# Editing a minibinder against a Nocardioides SseB family protein

The target, an SseB family protein from Nocardioides: MSENDAQAEAEAMLTQLAATIALLPQELPEGEEPAPEGTIALPVVEQDGTSYVPVFTSRESLAAAGADPDHAVEVALVQLAAGWPSDELWLAVDPASENALTLPPDVVRALPGFVGAGPNGTL

The starting minibinder, 66 residues long: SRFLRALGIRPAGEGFRPRPMTEALRVFWAALRSGRSREVTLPETGTRVRMLRVDLNAARRAARAN

Backbone model:
């Protein structure tokens, strides 16, 4: 595989992720007051000194990780990326799937730049 | 691919450990729903899960303020 083909593949993947709506599980203890409007709960998973925020692109993927799809909220990945809370958090997309991906914080913060890139994908 | 790795993007089976992550998430959500804990650690793998609250509207407001 040539270097140009590999780069084009990566840019296409990032463009697709920038167009993705994620499901974020919003599990709360019974009886707890709802969070303020606009606030979401993000699980943060730490493994071997690296922290990941898992997100899910289907109800099936979310349920496979043990969350209730009926308690999930939809958030565009670029909206989540624009409000990314830390330069040390990675994004883990569909972590129970054979198609799981992890994105480092720099790549997460770059996602809004891929919106509307189209078939050419040059940003 | 090699370019994806240069960016730090890791596909399934490279980088993080998916089964310990999903096991830890299942335990975490059950503990959270029952009120037992807001943080868990799987003893076998050391995988830890905690909650972070984020105000997505505040981030947008800060970005537009000046």
């Amino acid at each position: 595989m040539s270097e140009n083909d590999a780069q084009a593949e990566a840019e296409a993947m990032l463009t697709q992720l920038a167009a993705t709506i994620a499901l974020l599980p919003q599990e709360l203890p019974e009886g707890e007051e709802p969070a303020p409007e606009g606030t979401i709960a993000l699980p943060v998973v730490e493994q071997d000194g690296t922290s990941y925020v898992p997100v899910f692109t289907s109800r099936e993927s979310l349920a496979a990780a043990g969350a209730d799809p009926d308690h999930a909220v939809e958030v565009a990945l670029v909206q989540l990326a624009a409000g990314w809370p830390s330069d040390e958090l990675w994004l883990a997309v569909d972590p129970a799937s054979e198609n799981a991906l992890t994105l480092p914080p720099d790549v997460v913060r770059a996602l809004p730049g891929f919106v509307g890139a189209g078939p050419n994908g040059t940003l | 691919s090699r370019f994806l790795r240069a960016l730090g993007i890791r596909p399934a089976g490279e980088g993080f450990r998916p089964r310990p992550m999903t096991e830890a998430l299942r335990v975490f959500w059950a503990a959270l729903r029952s009120g037992r804990s807001r943080e868990v650690t799987l003893p076998e793998t050391g995988t830890r899960v905690r909650m972070l609250r984020v105000d997505l509207n505040a981030a947008r407001r800060a970005a537009r303020a000046n």

## The site

The binder's first helix rests against target A6, A10 and M13, and the loop after it follows target A100 to L103. Its second helix covers a largely nonpolar patch around target V45, P54 and P95. Further along, a binder strand pairs with the target backbone from I40 to E46.

All structures and binding outcomes here are predictions, with no measurements behind them. Each candidate is built on, and compared with, the best design so far, called the working design.

## Candidate 1: P11R + T22V + L32W

Is this candidate worse at binding than the starting design?

Result: No, it is predicted to bind better and becomes the working design. R11 settles against target L101, and V22 trades target A65 for P95. W32 keeps the leucine's contacts with target E27 and P29 while adding a hydrogen bond to the E27 backbone. Any of these could contribute.

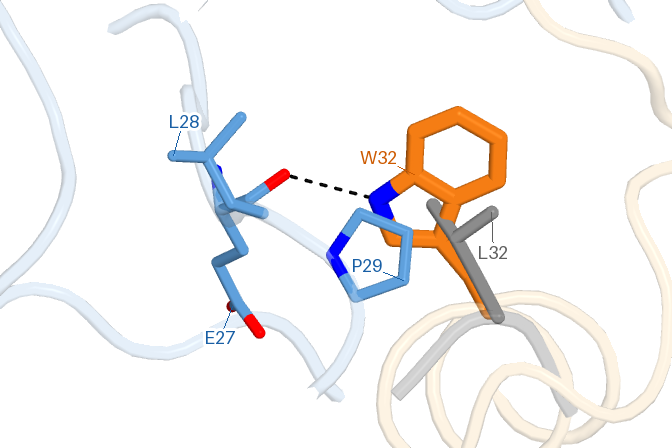
L32W beside target E27, L28 and P29, with the old side chain gray, the new one orange and target residues blue. Only one of the repeated predictions is pictured each time, with dashes for its possible hydrogen bonds; only those that persist from model to model count as bonds in the text.

## Candidate 2: L7M + R17H + N57E

Would this candidate be preferred for engaging the target?

Result: No, predicted binding is comparable, so the working design stays. M7 lies closer against target L14 and V107, while H17 gives up the salt bridge to target D48, so gain and loss may cancel. Position 57 still only grazes target G38.

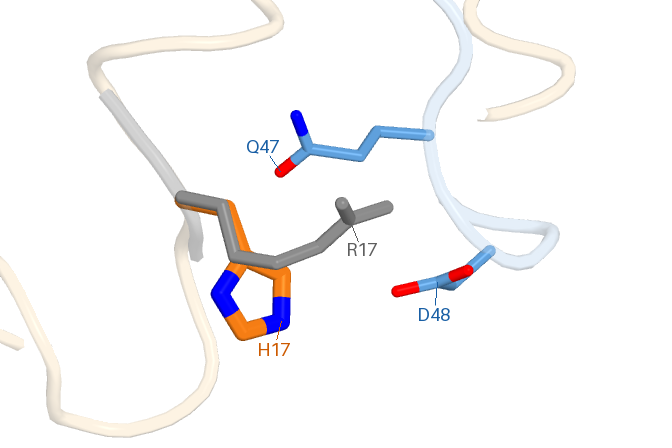
R17H beside target Q47 and D48.

## Candidate 3: S1P + L4K + R48Q

Is this combination worth pursuing for binding?

Result: No, it is predicted to bind worse. K4 exchanges nonpolar contact with target A10 and M13 for a salt bridge to E9, perhaps a poor trade. Q48 keeps its backbone pairing with target E46 but loses the salt bridge, and position 1 remains marginal.

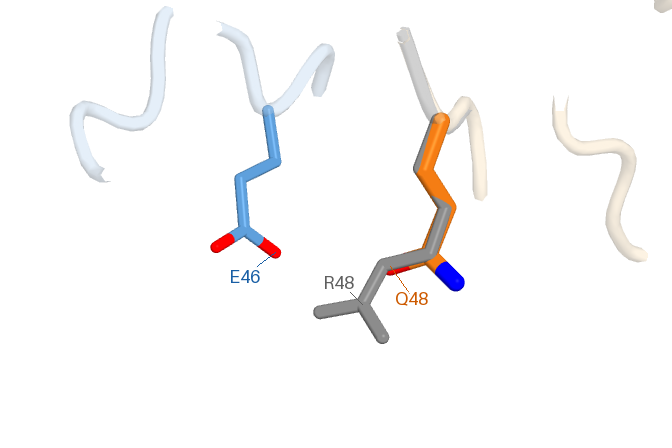
R48Q beside target E46.

## Candidate 4: R50D + M51L + L52T

If the working design acquires these edits, which way does binding move?

Result: Downward, the prediction says. The strand's backbone bonds survive, but D50 no longer leans on target V44, and L51 retains only P43 of the target's A41 to P43 stretch. T52 swaps target P85 for L42. Backbone pairing apparently needs side-chain support.

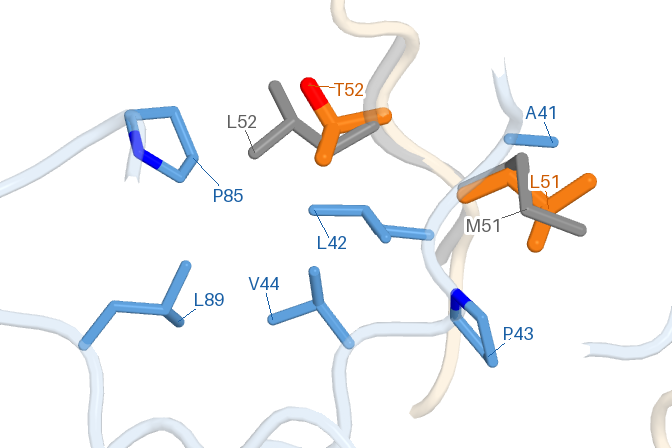
L52T and M51L beside target A41 to V44, P85 and L89.

## Candidate 5: L25F + L52E

Does this pair sacrifice binding strength?

Result: Yes, predicted strength falls. F25 reaches target P43, F56 and A65 but leaves V45. E52 loses target V44 and puts a charge in nonpolar surroundings, where shedding water is probably costly.

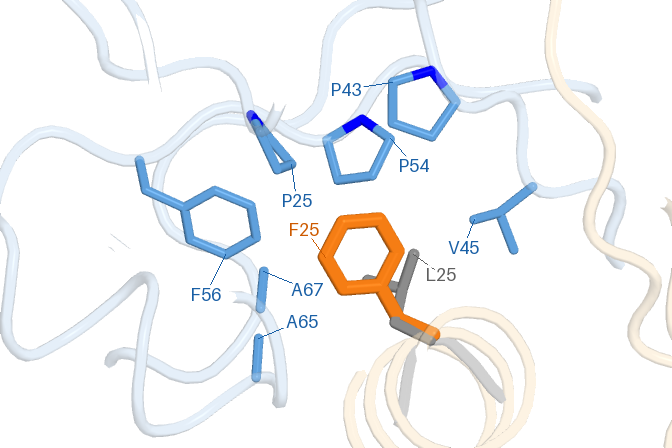
L25F among target P43, V45, P54, F56 and A65.

## Candidate 6: L7Y + W32L

Do these edits improve binding?

Result: No, they are computed to be roughly neutral and are not kept. Y7 only skims target E3. L32 still covers target E27 and P29 without the tryptophan's hydrogen bond, which suggests that bond is dispensable.

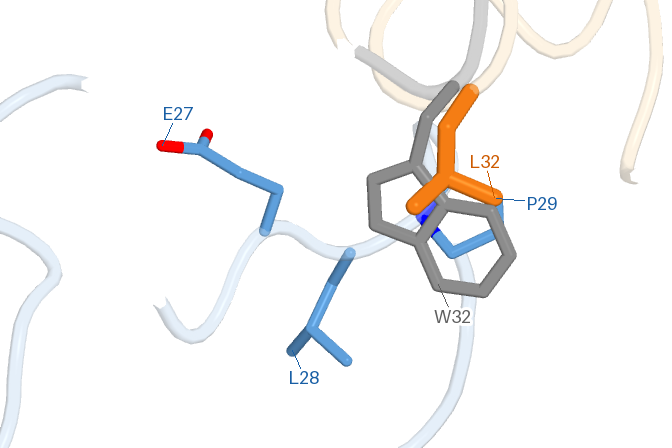
W32L beside target E27, L28 and P29.

## Candidate 7: L4K + A12K + L25E

Is this candidate a weaker binder than the working design?

Result: Yes, it is predicted to be far weaker. K4 lets go of target A10 and M13, while K12 makes a backbone bond to target A100. E25 stays against target V45 and P54, so a carboxylate now occupies a greasy patch, a likely penalty.

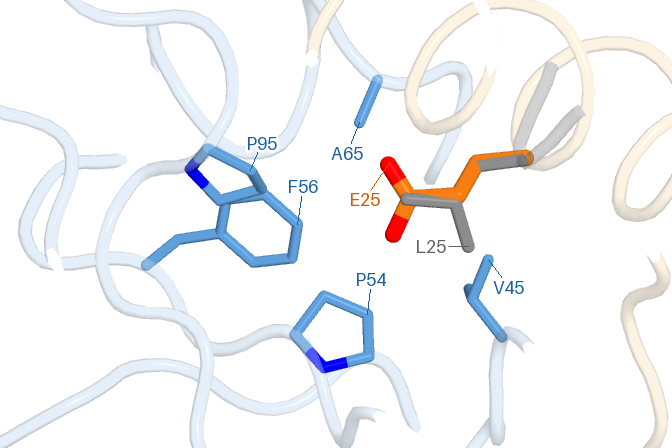
L25E among target V45, P54 and A65.

## Candidate 8: W29F + T47V + N57R

Would this candidate be preferred over the working design?

Result: Yes, it is expected to bind better, and all three edits carry forward. F29 gives up target E27 but holds P25, P43, G66 and A67, so the smaller ring seems sufficient. V47 and R57 turn glancing contacts into closer ones, with target Q47 and G38 respectively.

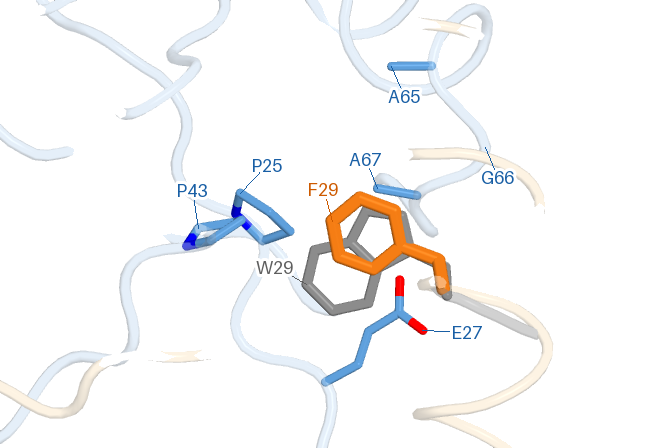
W29F among target P25, E27, P43, G66 and A67.

## Candidate 9: R10S + R11L + L52E

Are these edits worth pursuing?

Result: No, modelled binding is worse. S10 preserves the backbone bond to target T102, but L11 loosens contact with target L101. E52 loses target V44 and P85. Both candidates carrying L52E fare worse, which casts suspicion on that charge without isolating it.

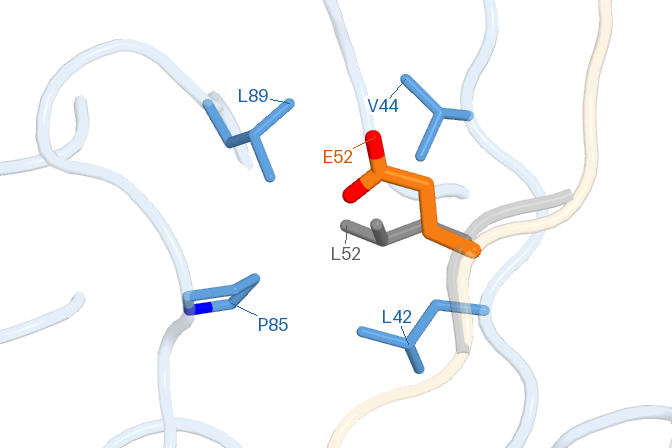
L52E beside target L42, V44, P85 and L89.

## Candidate 10: F3S + R48H

Which direction would binding move with this pair?

Result: Upward, by prediction, and both edits join the working design. S3 touches target A6 where the phenylalanine lay on Q7 and A10. H48 keeps the backbone bond to target E46 but loses the salt bridge. These contacts do not explain the gain.

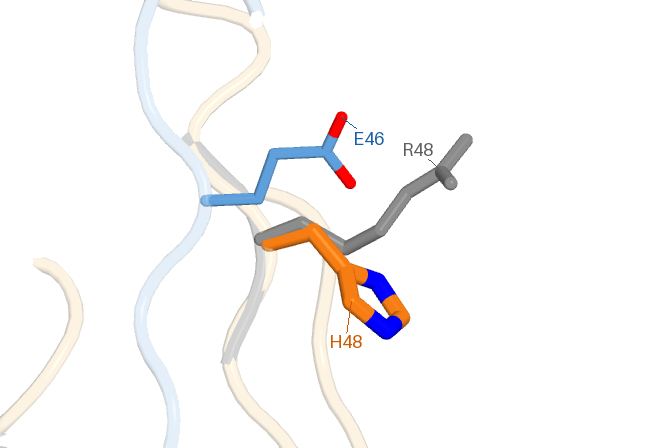
R48H beside target E46.

## Candidate 11: S1Y + I9Y + A63D

Do these edits cost binding strength?

Result: Yes, the predicted loss is large. I9 nestles among target L14, L103 and V107, whereas Y9 keeps L103 and shifts toward A10, M13 and L101. Binder L4 loses target M13, possibly crowded out by the ring. Y1 hardly reaches the target, and D63 makes no lasting contact.

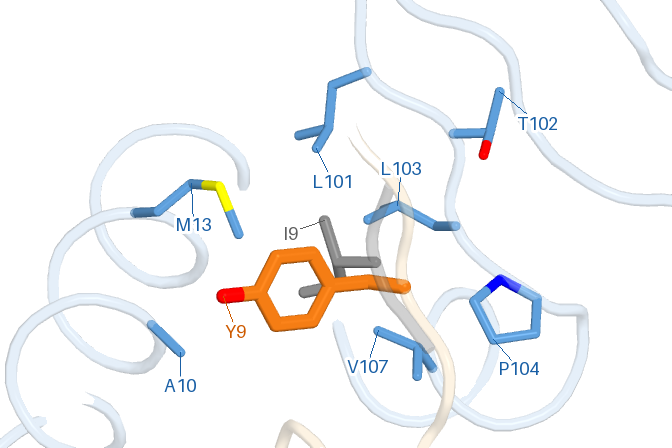
I9Y among target A10, M13, L101, L103 and V107.

## Candidate 12: G8L + F16V + M51W

Does this combination improve binding?

Result: No, it makes computed binding far worse. L8 moves onto target A10, L14 and V107, apparently displacing binder I9 from target L103 and V107. V16 loses the ring's close fit against target Y52, A100 and T102. W51 touches the same residues as the methionine.

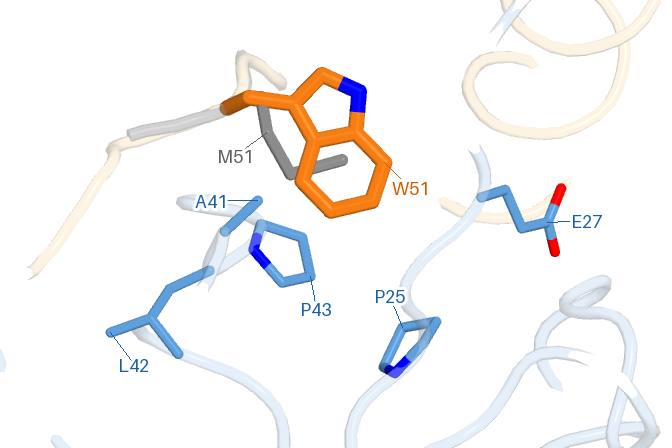
M51W beside target A41, L42 and P43.

## Candidate 13: H48R + D55E

Does this candidate bind worse than the working design?

Result: No, the predictions are comparable, and the working design stays. R48 restores the salt bridge to target E46, while position 55 still only brushes target G38 and T39. The bridge seems to matter little, hinting that F3S drives the gain in candidate 10.

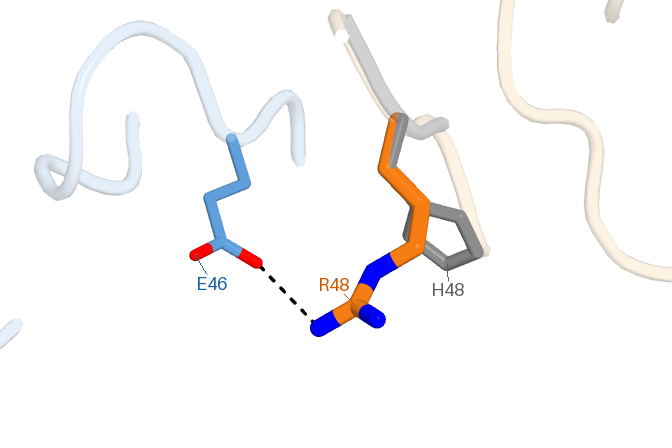
H48R beside target E46.

## Candidate 14: S3Y + V22Q + V49M

Would this candidate be the better choice for engaging the target?

Result: No, the working design is predicted to bind far better. Q22 trades nonpolar contact with target P95 for a hydrogen bond to the A64 backbone. Y3 adds target Q7 and A10, and M49 stays on target V45 with a longer side chain. The extra bulk may fit poorly, though the contacts single out no cause.

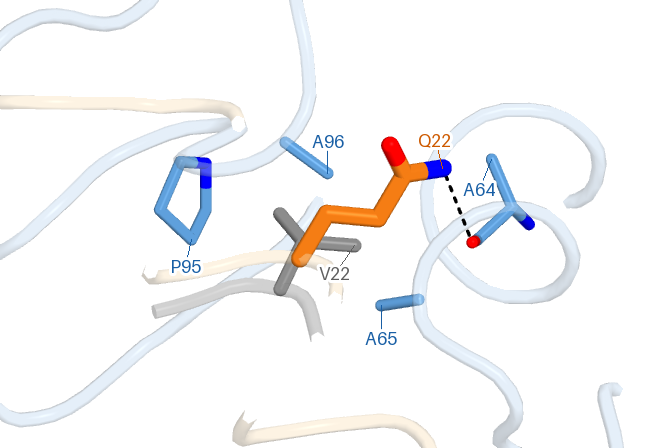
V22Q among target A64, A65, P95 and A96.

## Candidate 15: P18F + L52W + A63Y

Is this set of aromatics worth pursuing?

Result: Not for binding, which is predicted to stay about level, so none is kept. F18 spreads over target P95 and A100 to T102, Y63 reaches a new patch around target V78 and A82, and W52 keeps the leucine's partners. Why the added contact brings no gain is unclear.

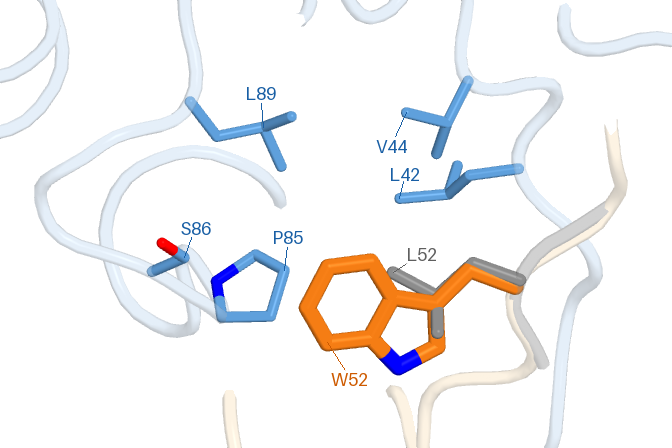
L52W beside target L42, V44 and P85.

## Candidate 16: F29W + V49T + R50K

Where would binding go if the working design took these edits?

Result: It is expected to go down. W29 matches the phenylalanine's contacts. T49 brings a polar hydroxyl to the contact with target V45, K50 slips off target V44, and binder R53 loses its salt bridge to target E32. A less snug strand is a plausible cause.

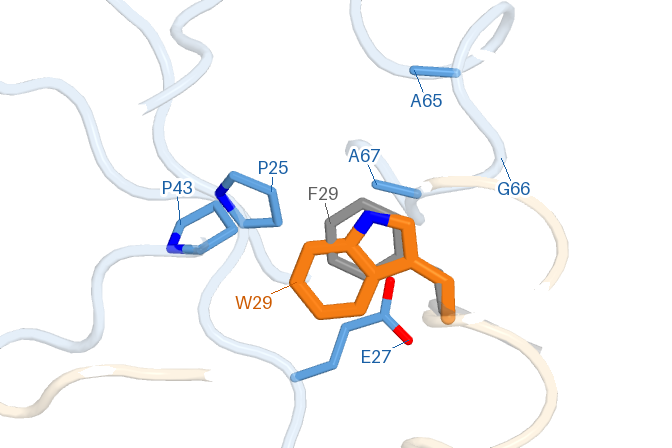
F29W among target P25, P43, G66 and A67.

## Candidate 17: S3F + R11P + F16M

Is binding strength sacrificed here?

Result: Yes, modelled strength drops. F3 regains target Q7 and A10, and P11, like the arginine in the working design, makes only light contact. M16 keeps target Y52 and T102 but trades A100 for P95; a flexible chain may fill this spot less well than a ring.

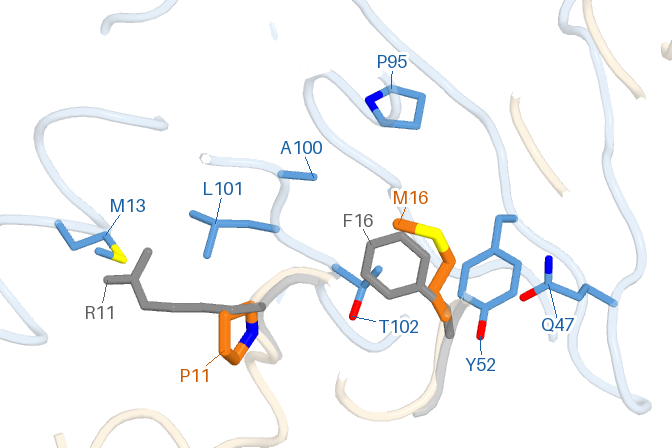
F16M and R11P among target Y52, P95, A100, L101 and T102.

## Candidate 18: R10L + R17H + M51Y

Do these edits strengthen binding?

Result: No, predicted binding is worse. L10 and H17 retain their hydrogen bonds to target T102 and Q47, and Y51 adds one to the backbone of target P25. However, binder R53 loses its bridge to target E32, and removing two arginines may weaken attraction to this acidic target.

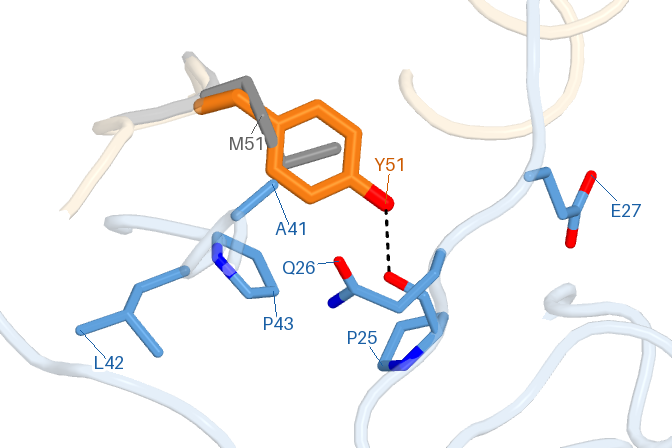
M51Y beside target P25, A41, L42 and P43.

## Candidate 19: A12S + L25I + V49L

Is this candidate worse at binding than the working design?

Result: Yes, far worse by prediction. S12 and L49 keep their partners, target A100 and V45, but I25 leaves target V45 for A65. Binder F29 also loses target P43 and G66, and binder M51 loses target L42. Small changes of shape may unsettle the helix and strand where they meet.

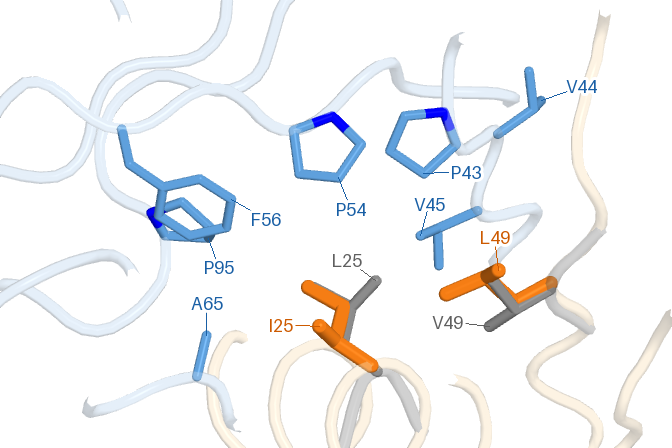
L25I and V49L among target P43, V45, P54 and A65.

## The final design

The best design overall is candidate 10: SRSLRALGIRRAGEGFRPRPMVEALRVFFAAWRSGRSREVTLPETGVHVRMLRVDLRAARRAARAN

It carries F3S + P11R + T22V + W29F + L32W + T47V + R48H + N57R. It is predicted to bind far better than the start, and its interface is modelled with confidence.

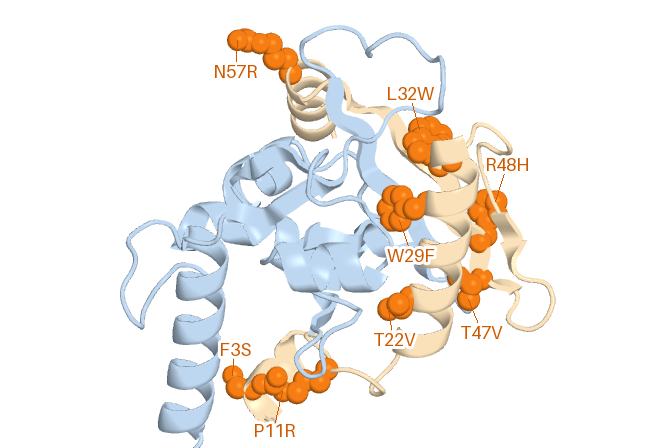
The final complex, with the target pale blue, the binder pale orange and side chains that differ from the start as orange spheres.

## What this target wants

Because the edits come in groups, preferences at single positions are inferences. The predictions favor a binder strand, positions 48 to 54, paired with target I40 to E46 and supported by its side chains: V49 on target V45, R50 on V44, M51 across A41 to P43, and a nonpolar residue at 52 against V44 and P85.

In the binder's second helix, they favor a compact valine at 22, leucine at 25 over target V45 and P54, and an aromatic ring at 29. Position 32 appears to accept leucine or tryptophan. Nearer the binder's N-terminus, they favor a small residue at 3, aliphatic L4 and I9 against the target's helix, and the F16 ring beside target Y52.

The predictions argue against charges at binder positions 4, 25 and 52, extra bulk at 8 and 9, and reshaping 25, 49 or 51. An added salt bridge or a wider footprint does not reliably help; closely fitting nonpolar side chains seem to matter more.